Client: How can an antibody grip a site that mixes acidic side chains, hydrophobic helix surface and exposed loop backbone? The target is a DUF4844 domain-containing protein from Pseudomonadota.

Target sequence: MTYDPLSQVMDEPLALDAGVTEQLRVYRLAVKLANLPGTDVTEERERLVKNLDGLVGRLIEGVEENPSKRWVLAQFQPSLEAVEYEDTEAREHFGMEIELLMDILGISSSDGLLAHYLGGM

Starting antibody Fv: VH: QVQLVQSGAEVKKPGASVKVSCKASGYGFDRRRLHWVRQAPGQGLEWMGWIIPLLGLTNYAQKVQGRVTMTADTSTSTAYMDLRSLRSDDTAVYYCARDRRSYGMDVWGQGTTVTVSS VL: DIVMTQTPLSLSVTPGQPASISCKSSQSLLLSNGNTDFYWYLQKPGQPPQLLIYEVSNRASGVPDRFSGSGSGTDFTLKISRVEAEDVGIYYCMQSLNFLFTFGQGTKVEIK

Predicted structure:
């Protein structure tokens, strides 16, 4: 009965370059959300970075065996659900990180998944 | 506001290299794709490639693959396009442009004229 | 590579009259979600290109409503309902499927 925005995603195979997993590892080591605004941002940033690191870990573990747009977006969904209730700035900055992951993975559109959870991404 | 400001005109001989710079301001430079597009005199636009500055991740047009290197310095918000083994048909105006995904290349630099002649 | 073919390559228009430019891609640009990564750019004399239309039919900020884009799949059209002197320049279509980018060869629009 609960609406699942993943149901609107059209699956398609991903043409993963040999370097995609290495780019995900480079991203995992990069500083994330350094410019998140706010007066008490430390706990918020730590929560969001832990979320992103978990997502990247799932992608590194499974994307070579699952080169599918729907599979990748299914990995995004739990991370997007976890930030749905964060403030607007947190969701915007999180969304920029997700869009960067989409660029690494060769995904041009989330078919409304990001917009559903983040509001107008 | 969002701006891309490019380095000045260059005159080169065949076989040399050229490095054009593009300094960005007003947006998150390291997170957005930045493109290089060139235009030979009297000709149309030709896409050369893009870079994601944070990662140094690049994607080059096949025609220039092997001769081009795109780099970025995130500390100065400056992108570079290095084209090697120049030929006369590399004479063109070289543009940098910022990509906002579904919005396309919405901000362009002023262009850098590169002339390759003996 | 996806080839983008524009027609006509040159267009001479009486001021206030409509203009239409066609762009055809060598393969479908339709994404699985029904969206299409197809764009129009205008390069005015002596200027860099500027974004005119994104995702087939959406006008970029500041673009007058006399510009409209349409099409799907492989066939796309830019229409100018009433050409003005400031619309002179070269119009380019562009596609960005699979993070590879291809421009059409351009359509020069002039005033008679």
């Amino acid at each position: 009965m609960t609406y699942d925005p993943l149901s609107q995603v059209m699956d398609e195979p991903l043409a993963l370059d040999a370097g995609v997993t290495e780019q995900l590892r480079v991203y995992r080591l990069a500083v994330k959300l350094a410019n998140l605004p706010g007066t008490d941002v430390t706990e918020e940033r730590e929560r969001l970075v832990k979320n992103l690191d978990g997502l990247v870990g799932r992608l590194i573990e499974g994307v070579e065996e699952n080169p599918s747009k729907r599979w990748v977006l299914a990995q995004f969904q739990p991370s997007l659900e976890a930030v749905e209730y964060e403030d607007t700035e947190a969701r915007e900055h999180f969304g920029m990180e997700i869009e960067l992951l989409m660029d690494i993975l060769g995904i041009s559109s989330s078919d409304g998944l990001l917009a559903h959870y983040l509001g107008g991404m | 506001q969002v701006q891309l400001v490019q380095s000045g005109a260059e005159v080169k001989k065949p076989g040399a290299s050229v490095k054009v710079s593009c300094k960005a301001s007003g947006y998150g430079f390291d997170r957005r794709r930045l493109h290089w597009v060139r235009q030979a005199p009297g000709q149309g636009l030709e896409w050369m490639g893009w870079i994601i500055p944070l990662l140094g991740l690049t994607n080059y047009a096949q025609k220039v693959q092997g001769r081009v290197t795109m780099t970025a310095d995130t500390s100065t918000s400056t992108a570079y396009m290095d084209l090697r083994s120049l030929r006369s048909d590399d004479t063109a105006v070289y543009y940098c442009a910022r990509d906002r995904r579904s919005y396309g290349m919405d901000v362009w630099g002023q262009g850098t004229t590169v002339t390759v002649s003996s | 590579d996806i080839v983008m073919t524009q027609t006509p390559l040159s267009l001479s228009v009486t001021p206030g009259q409509p203009a239409s430019i066609s762009c055809k891609s060598s393969q479908s640009l339709l994404l699985s979600n029904g969206n299409t990564d197809f764009y129009w750019y205008l390069q005015k004399p002596g200027q860099p290109p500027q974004l005119l239309i994104y995702e087939v039919s959406n006008r970029a900020s500041g673009v007058p409503d006399r510009f409209s884009g349409s099409g799907s799949g492989t066939d796309f059209t830019l229409k100018i309902s009433r050409v003005e002197a400031e619309d002179v320049g070269i119009y380019y279509c562009m596609q960005s499927l699979n993070f590879l980018f291809t421009f059409g060869q351009g359509t020069k629009v002039e005033i008679k």

Consultant: It has to cover nonpolar surface while finding partners for the polar groups it takes out of water. All structures and binding changes here are computed, not measured. Numbering runs sequentially along each chain. Antibody residues are marked heavy or light, and unmarked residues are the target's.

Client: Heavy R31 forms a salt bridge with E97, and heavy L57 rests against Q23. What happens with heavy R31A plus heavy L57N?

Consultant: The pair is predicted to impair binding severely, so the starting design remains the current lead. No reliable pose emerges. Losing the salt bridge may matter, but the swaps cannot be judged separately.

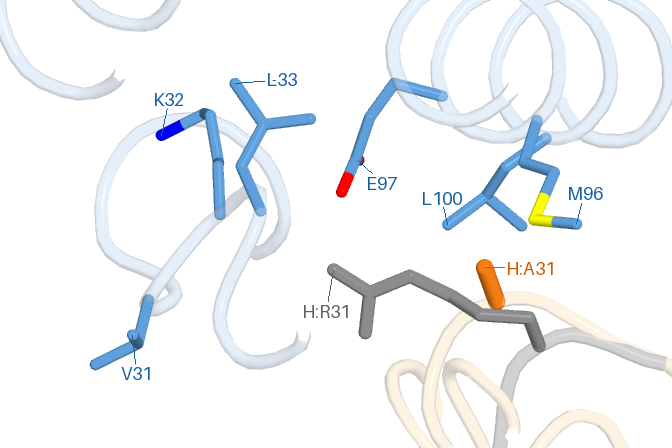
Heavy R31A is shown with the old side chain gray, the new one orange, and target residues including V31, E97 and L100 blue. These views use one predicted model apiece and draw its polar contacts as dashes; the text follows the consensus of the predictions, so the two can differ.

Client: What about heavy R31T with light N33S? Light N33 hydrogen-bonds to S109 and D111.

Consultant: This design is expected to reduce affinity greatly, and its pose is also uncertain. Both designs remove heavy R31, which suggests, without proving, that its charge is valuable beside E97.

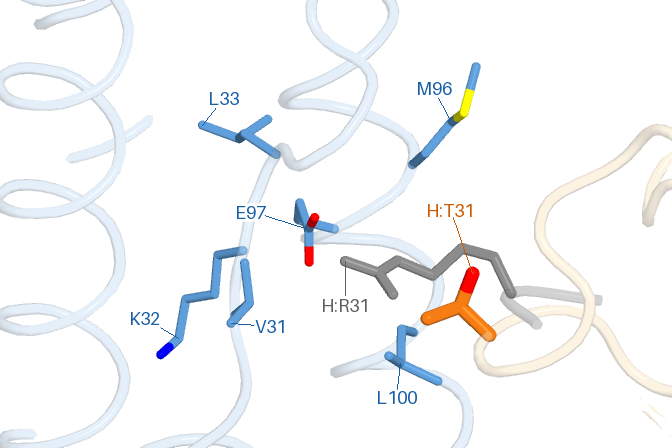
Heavy R31T is shown with target V31, E97 and L100.

Client: Heavy I52 touches L100 and D103. Heavy R101 touches E99, pairs with D103 and hydrogen-bonds to the I107 and S108 backbone. How do heavy I52Y and heavy R101L fare together?

Consultant: They are predicted to be strongly deleterious. There is no dependable pose to inspect, though leucine cannot supply arginine's polar bonds, and tyrosine might crowd the helix.

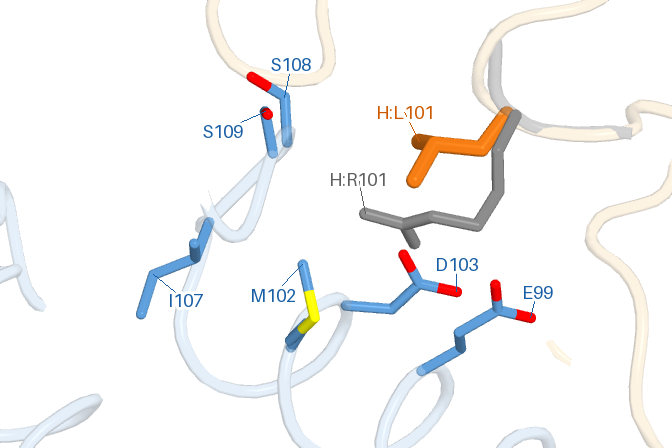
Heavy R101L is laid onto the earlier design's pose, beside target E99, D103, I107 and S108.

Client: And heavy L57K alone, replacing the leucine against Q23?

Consultant: That swap is predicted to improve binding, and it enters the current lead. The lysine forms a salt bridge with D17 and a hydrogen bond to the I104 backbone, probably a better use of this position than nonpolar contact. Nearby, heavy L54 gains Y27, while heavy I52 loses L100.

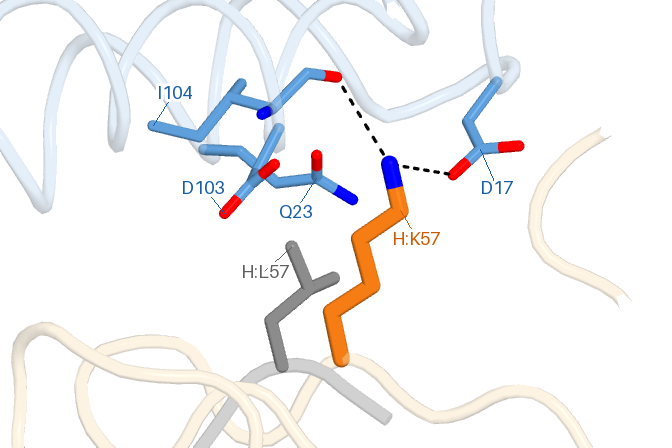
Heavy L57K is shown with target D17, Q23, D103 and I104.

Client: Heavy L54 now lies against Y27 and A30. What does heavy L54R do?

Consultant: It is expected to reduce affinity sharply. The arginine keeps A30 and pairs with E97, but leaves Y27 to heavy L55. Heavy R31 and heavy K57 lose their hydrogen bonds to the V31 and I104 backbone, respectively. The added salt bridge apparently cannot repay the disruption around it.

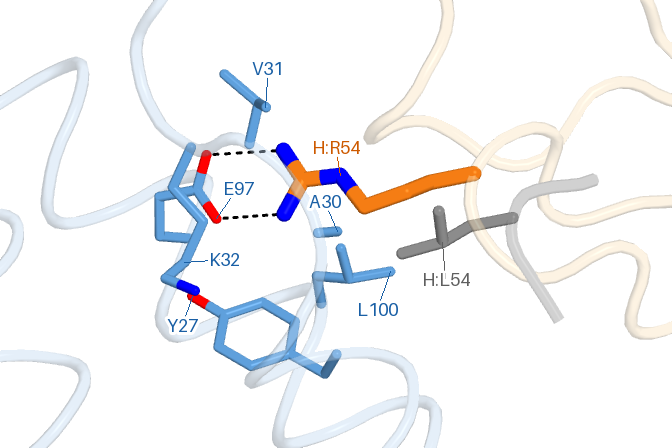
Heavy L54R is shown with target Y27, A30 and E97.

Client: Heavy R33 has a salt bridge to D103. How about heavy R33Y?

Consultant: The swap is predicted to be deleterious. Tyrosine still touches D103 and hydrogen-bonds to it, but the charge pairing goes, as does that between heavy R32 and E99. Despite contacts gained elsewhere, a neutral donor seems a poorer partner for this aspartate.

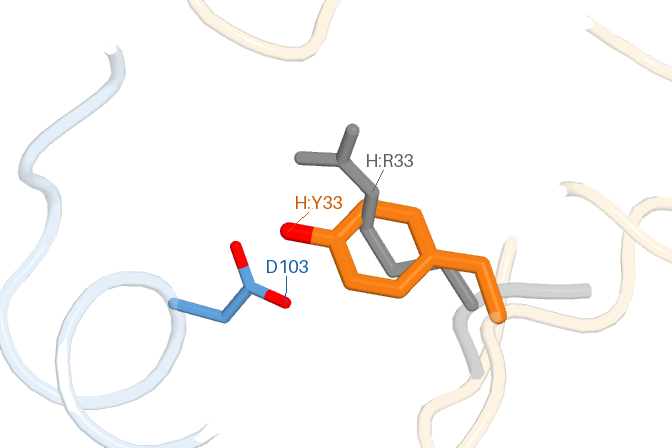
Heavy R33Y is shown with target D103.

Client: Light F99 lies over G106, I107 and S108. What follows from light F99L?

Consultant: Leucine there is predicted to impair binding. It keeps G106 and S108 but misses I107, and heavy L54 slips off Y27. The broad aromatic ring probably covers this loop more fully.

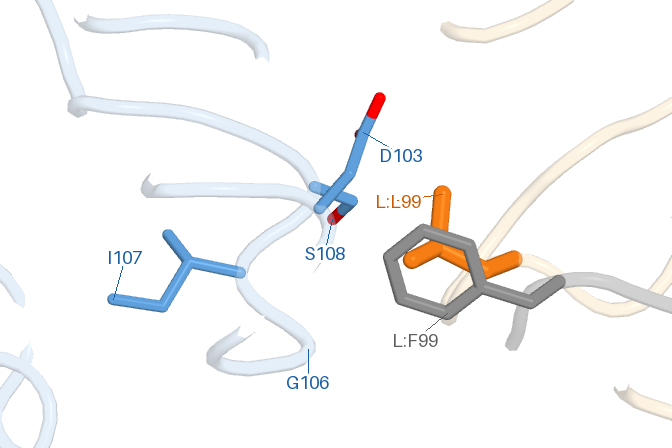
Light F99L is shown with target D103, G106, I107 and S108.

Client: Suppose heavy R33E comes with heavy L55Y. The arginine pairs with D103, and the leucine contacts Q23, V26 and I104.

Consultant: Together they are expected to reduce affinity greatly, and no trustworthy pose results. Glutamate could repel D103, and tyrosine could be too bulky for its niche, but neither effect is isolated.

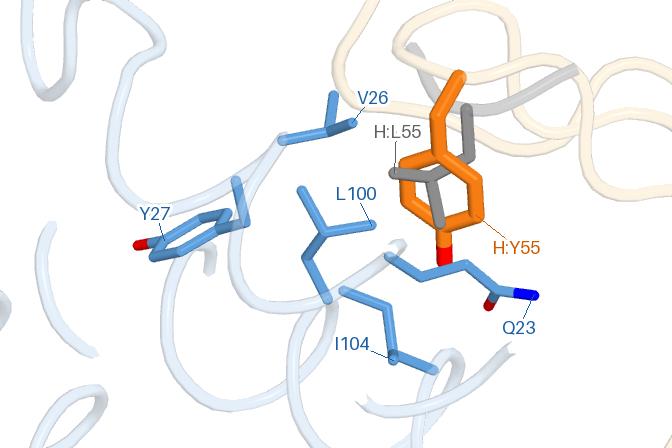
Heavy L55Y is shown with target Q23, V26, Y27 and I104.

Client: Light S32 touches M10 and hydrogen-bonds to E12. What does light S32G change?

Consultant: It is predicted to be neutral, so the current lead keeps serine. Glycine only grazes M10 and has no bond to E12, suggesting that those contacts contribute little.

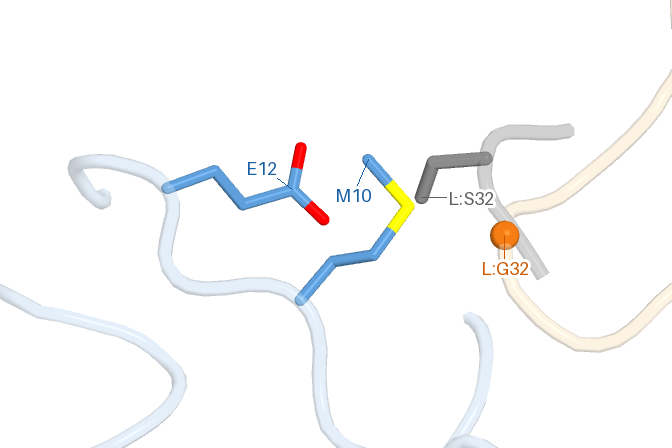
Light S32G is shown with target M10 and E12.

Client: Heavy R32 touches M96 and pairs with E99, while light L31 has no consistent target contact. What about heavy R32Y with light L31H?

Consultant: This combination is predicted to be beneficial, and both swaps join the current lead. Tyrosine keeps M96 without the salt bridge, and histidine reaches S109. Light N98 gains a hydrogen bond to S108, and light S32 trades E12 for D111, although heavy R31 loses contact with M96 and L100. Closer engagement of the target loop may explain the gain, but neither swap can claim it alone.

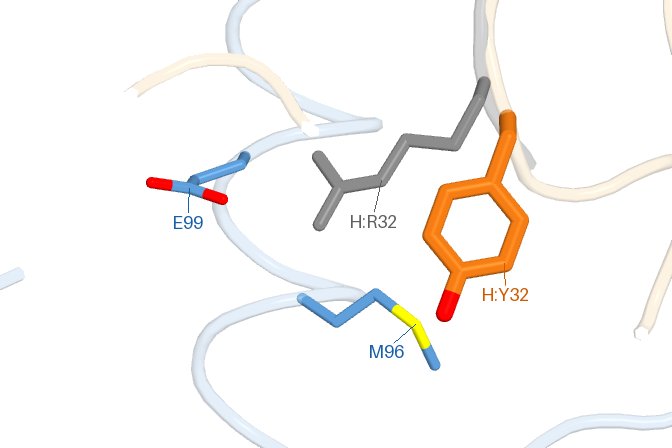
Heavy R32Y is shown with target M96 and E99.

Client: Heavy L55 contacts Q23, V26 and I104, and light N33 now rests on D111 and G112. How does heavy L55V with light N33D compare?

Consultant: The design is expected to enhance affinity and becomes the current lead. Valine keeps the same partners. Aspartate touches S109 and hydrogen-bonds to the S110 side chain and the backbone of S110, D111 and G112. Backbone NH groups can cradle a carboxylate, which may be why an acid suits this part of an acidic target. Heavy-chain packing also shifts, with heavy I52 reaching I104, so the credit may be shared.

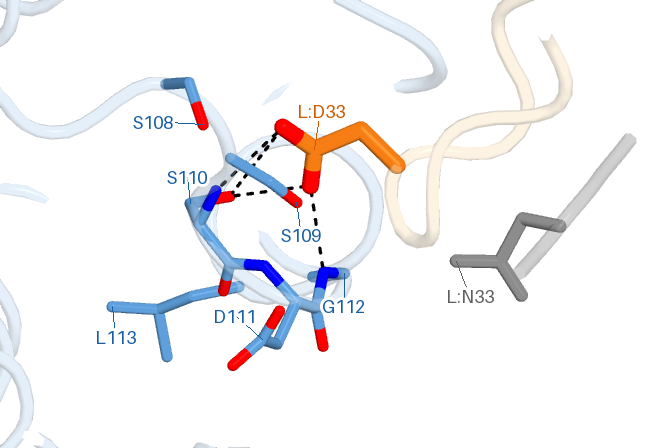
Light N33D is shown with the old binder laid onto the new pose, beside target S109, S110, D111 and G112.

Client: Consider heavy I52Y with heavy R101Y. The isoleucine touches D103 and I104. The arginine contacts E99, M102 and S108, and still bonds to D103 and the loop backbone.

Consultant: These swaps are predicted to impair binding severely. Heavy Y52 touches L100 and I104. Heavy Y101 hydrogen-bonds to D103, but the salt bridge and the bonds to the I107 and S108 backbone disappear. That loss is a plausible cause, though both designs lacking heavy R101 also carry heavy I52Y.

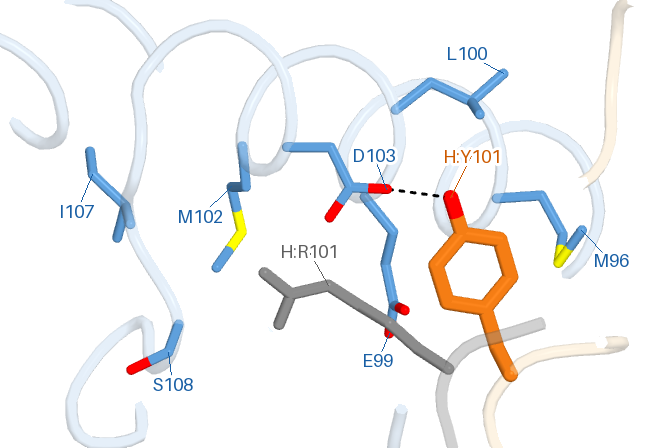
Heavy R101Y is shown with target E99, L100, D103, I107 and S108.

Client: What if heavy V55L accompanies light F99D? The valine meets Q23, V26 and I104, and the phenylalanine now covers D103 as well as G106, I107 and S108.

Consultant: The predicted effect is strongly deleterious. Leucine keeps valine's partners, whereas aspartate gives up the ring's packing and puts negative charge near D103. Since earlier leads accommodate heavy L55, light F99D is the likelier cause.

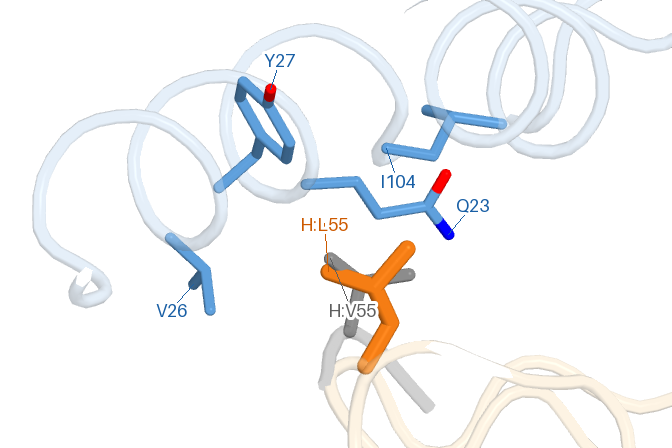
Heavy V55L is shown with target Q23, V26, Y27 and I104.

Client: And heavy V55S with heavy R100F, changing that same valine and an arginine that leans on M96?

Consultant: This pair is expected to reduce affinity. Serine hydrogen-bonds to Q23 and keeps I104 but loses V26, while phenylalanine finds no stable contact. Heavy K57 and heavy R101 also lose their bonds to the I104 and I107 backbone, respectively. Poorer packing at either swapped position could be responsible.

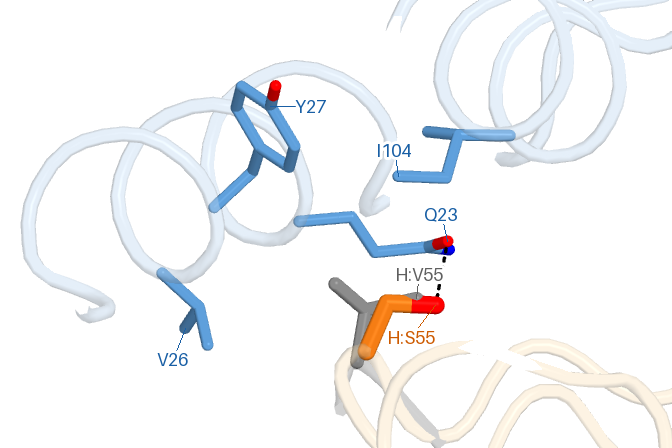
Heavy V55S is shown with target Q23, V26, Y27 and I104.

Client: Which design comes out best overall?

Consultant: The one carrying heavy R32Y, heavy L55V, heavy L57K, light L31H and light N33D. Together these are predicted to improve binding greatly over the start, with a confidently modelled interface.

Final design: VH: QVQLVQSGAEVKKPGASVKVSCKASGYGFDRYRLHWVRQAPGQGLEWMGWIIPLVGKTNYAQKVQGRVTMTADTSTSTAYMDLRSLRSDDTAVYYCARDRRSYGMDVWGQGTTVTVSS VL: DIVMTQTPLSLSVTPGQPASISCKSSQSLLHSDGNTDFYWYLQKPGQPPQLLIYEVSNRASGVPDRFSGSGSGTDFTLKISRVEAEDVGIYYCMQSLNFLFTFGQGTKVEIK

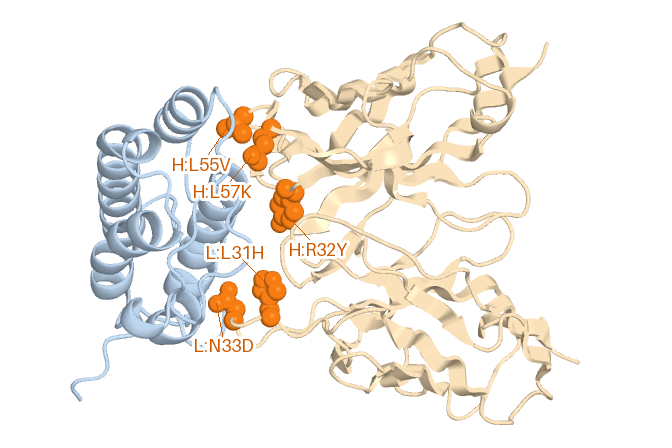
The whole final complex is shown with the target pale blue, the binder pale orange, and side chains that differ from the start as orange spheres.

Client: So what does this target want from a binder?

Consultant: The predictions favor positive side chains facing its acids: heavy R31 at E97, heavy R33 and heavy R101 at D103, and heavy K57 at D17. Several of these also bond to target backbone. They favor aliphatic residues at heavy 52, 54 and 55 against the surface around V26, Y27, A30 and I104, and an aromatic ring at light 99 over G106 to S108. Along S108 to G112, they favor polar partners such as light H31, light D33 and light N98, though the evidence there comes from paired swaps.

They argue against acids near D103, a smaller side chain at light 99 and, less certainly, tyrosine at heavy 52 or 55. Salt bridges are not all equal: the one from heavy 32 appears dispensable, and adding one from heavy 54 comes at the cost of packing and backbone bonds that the predictions favor keeping.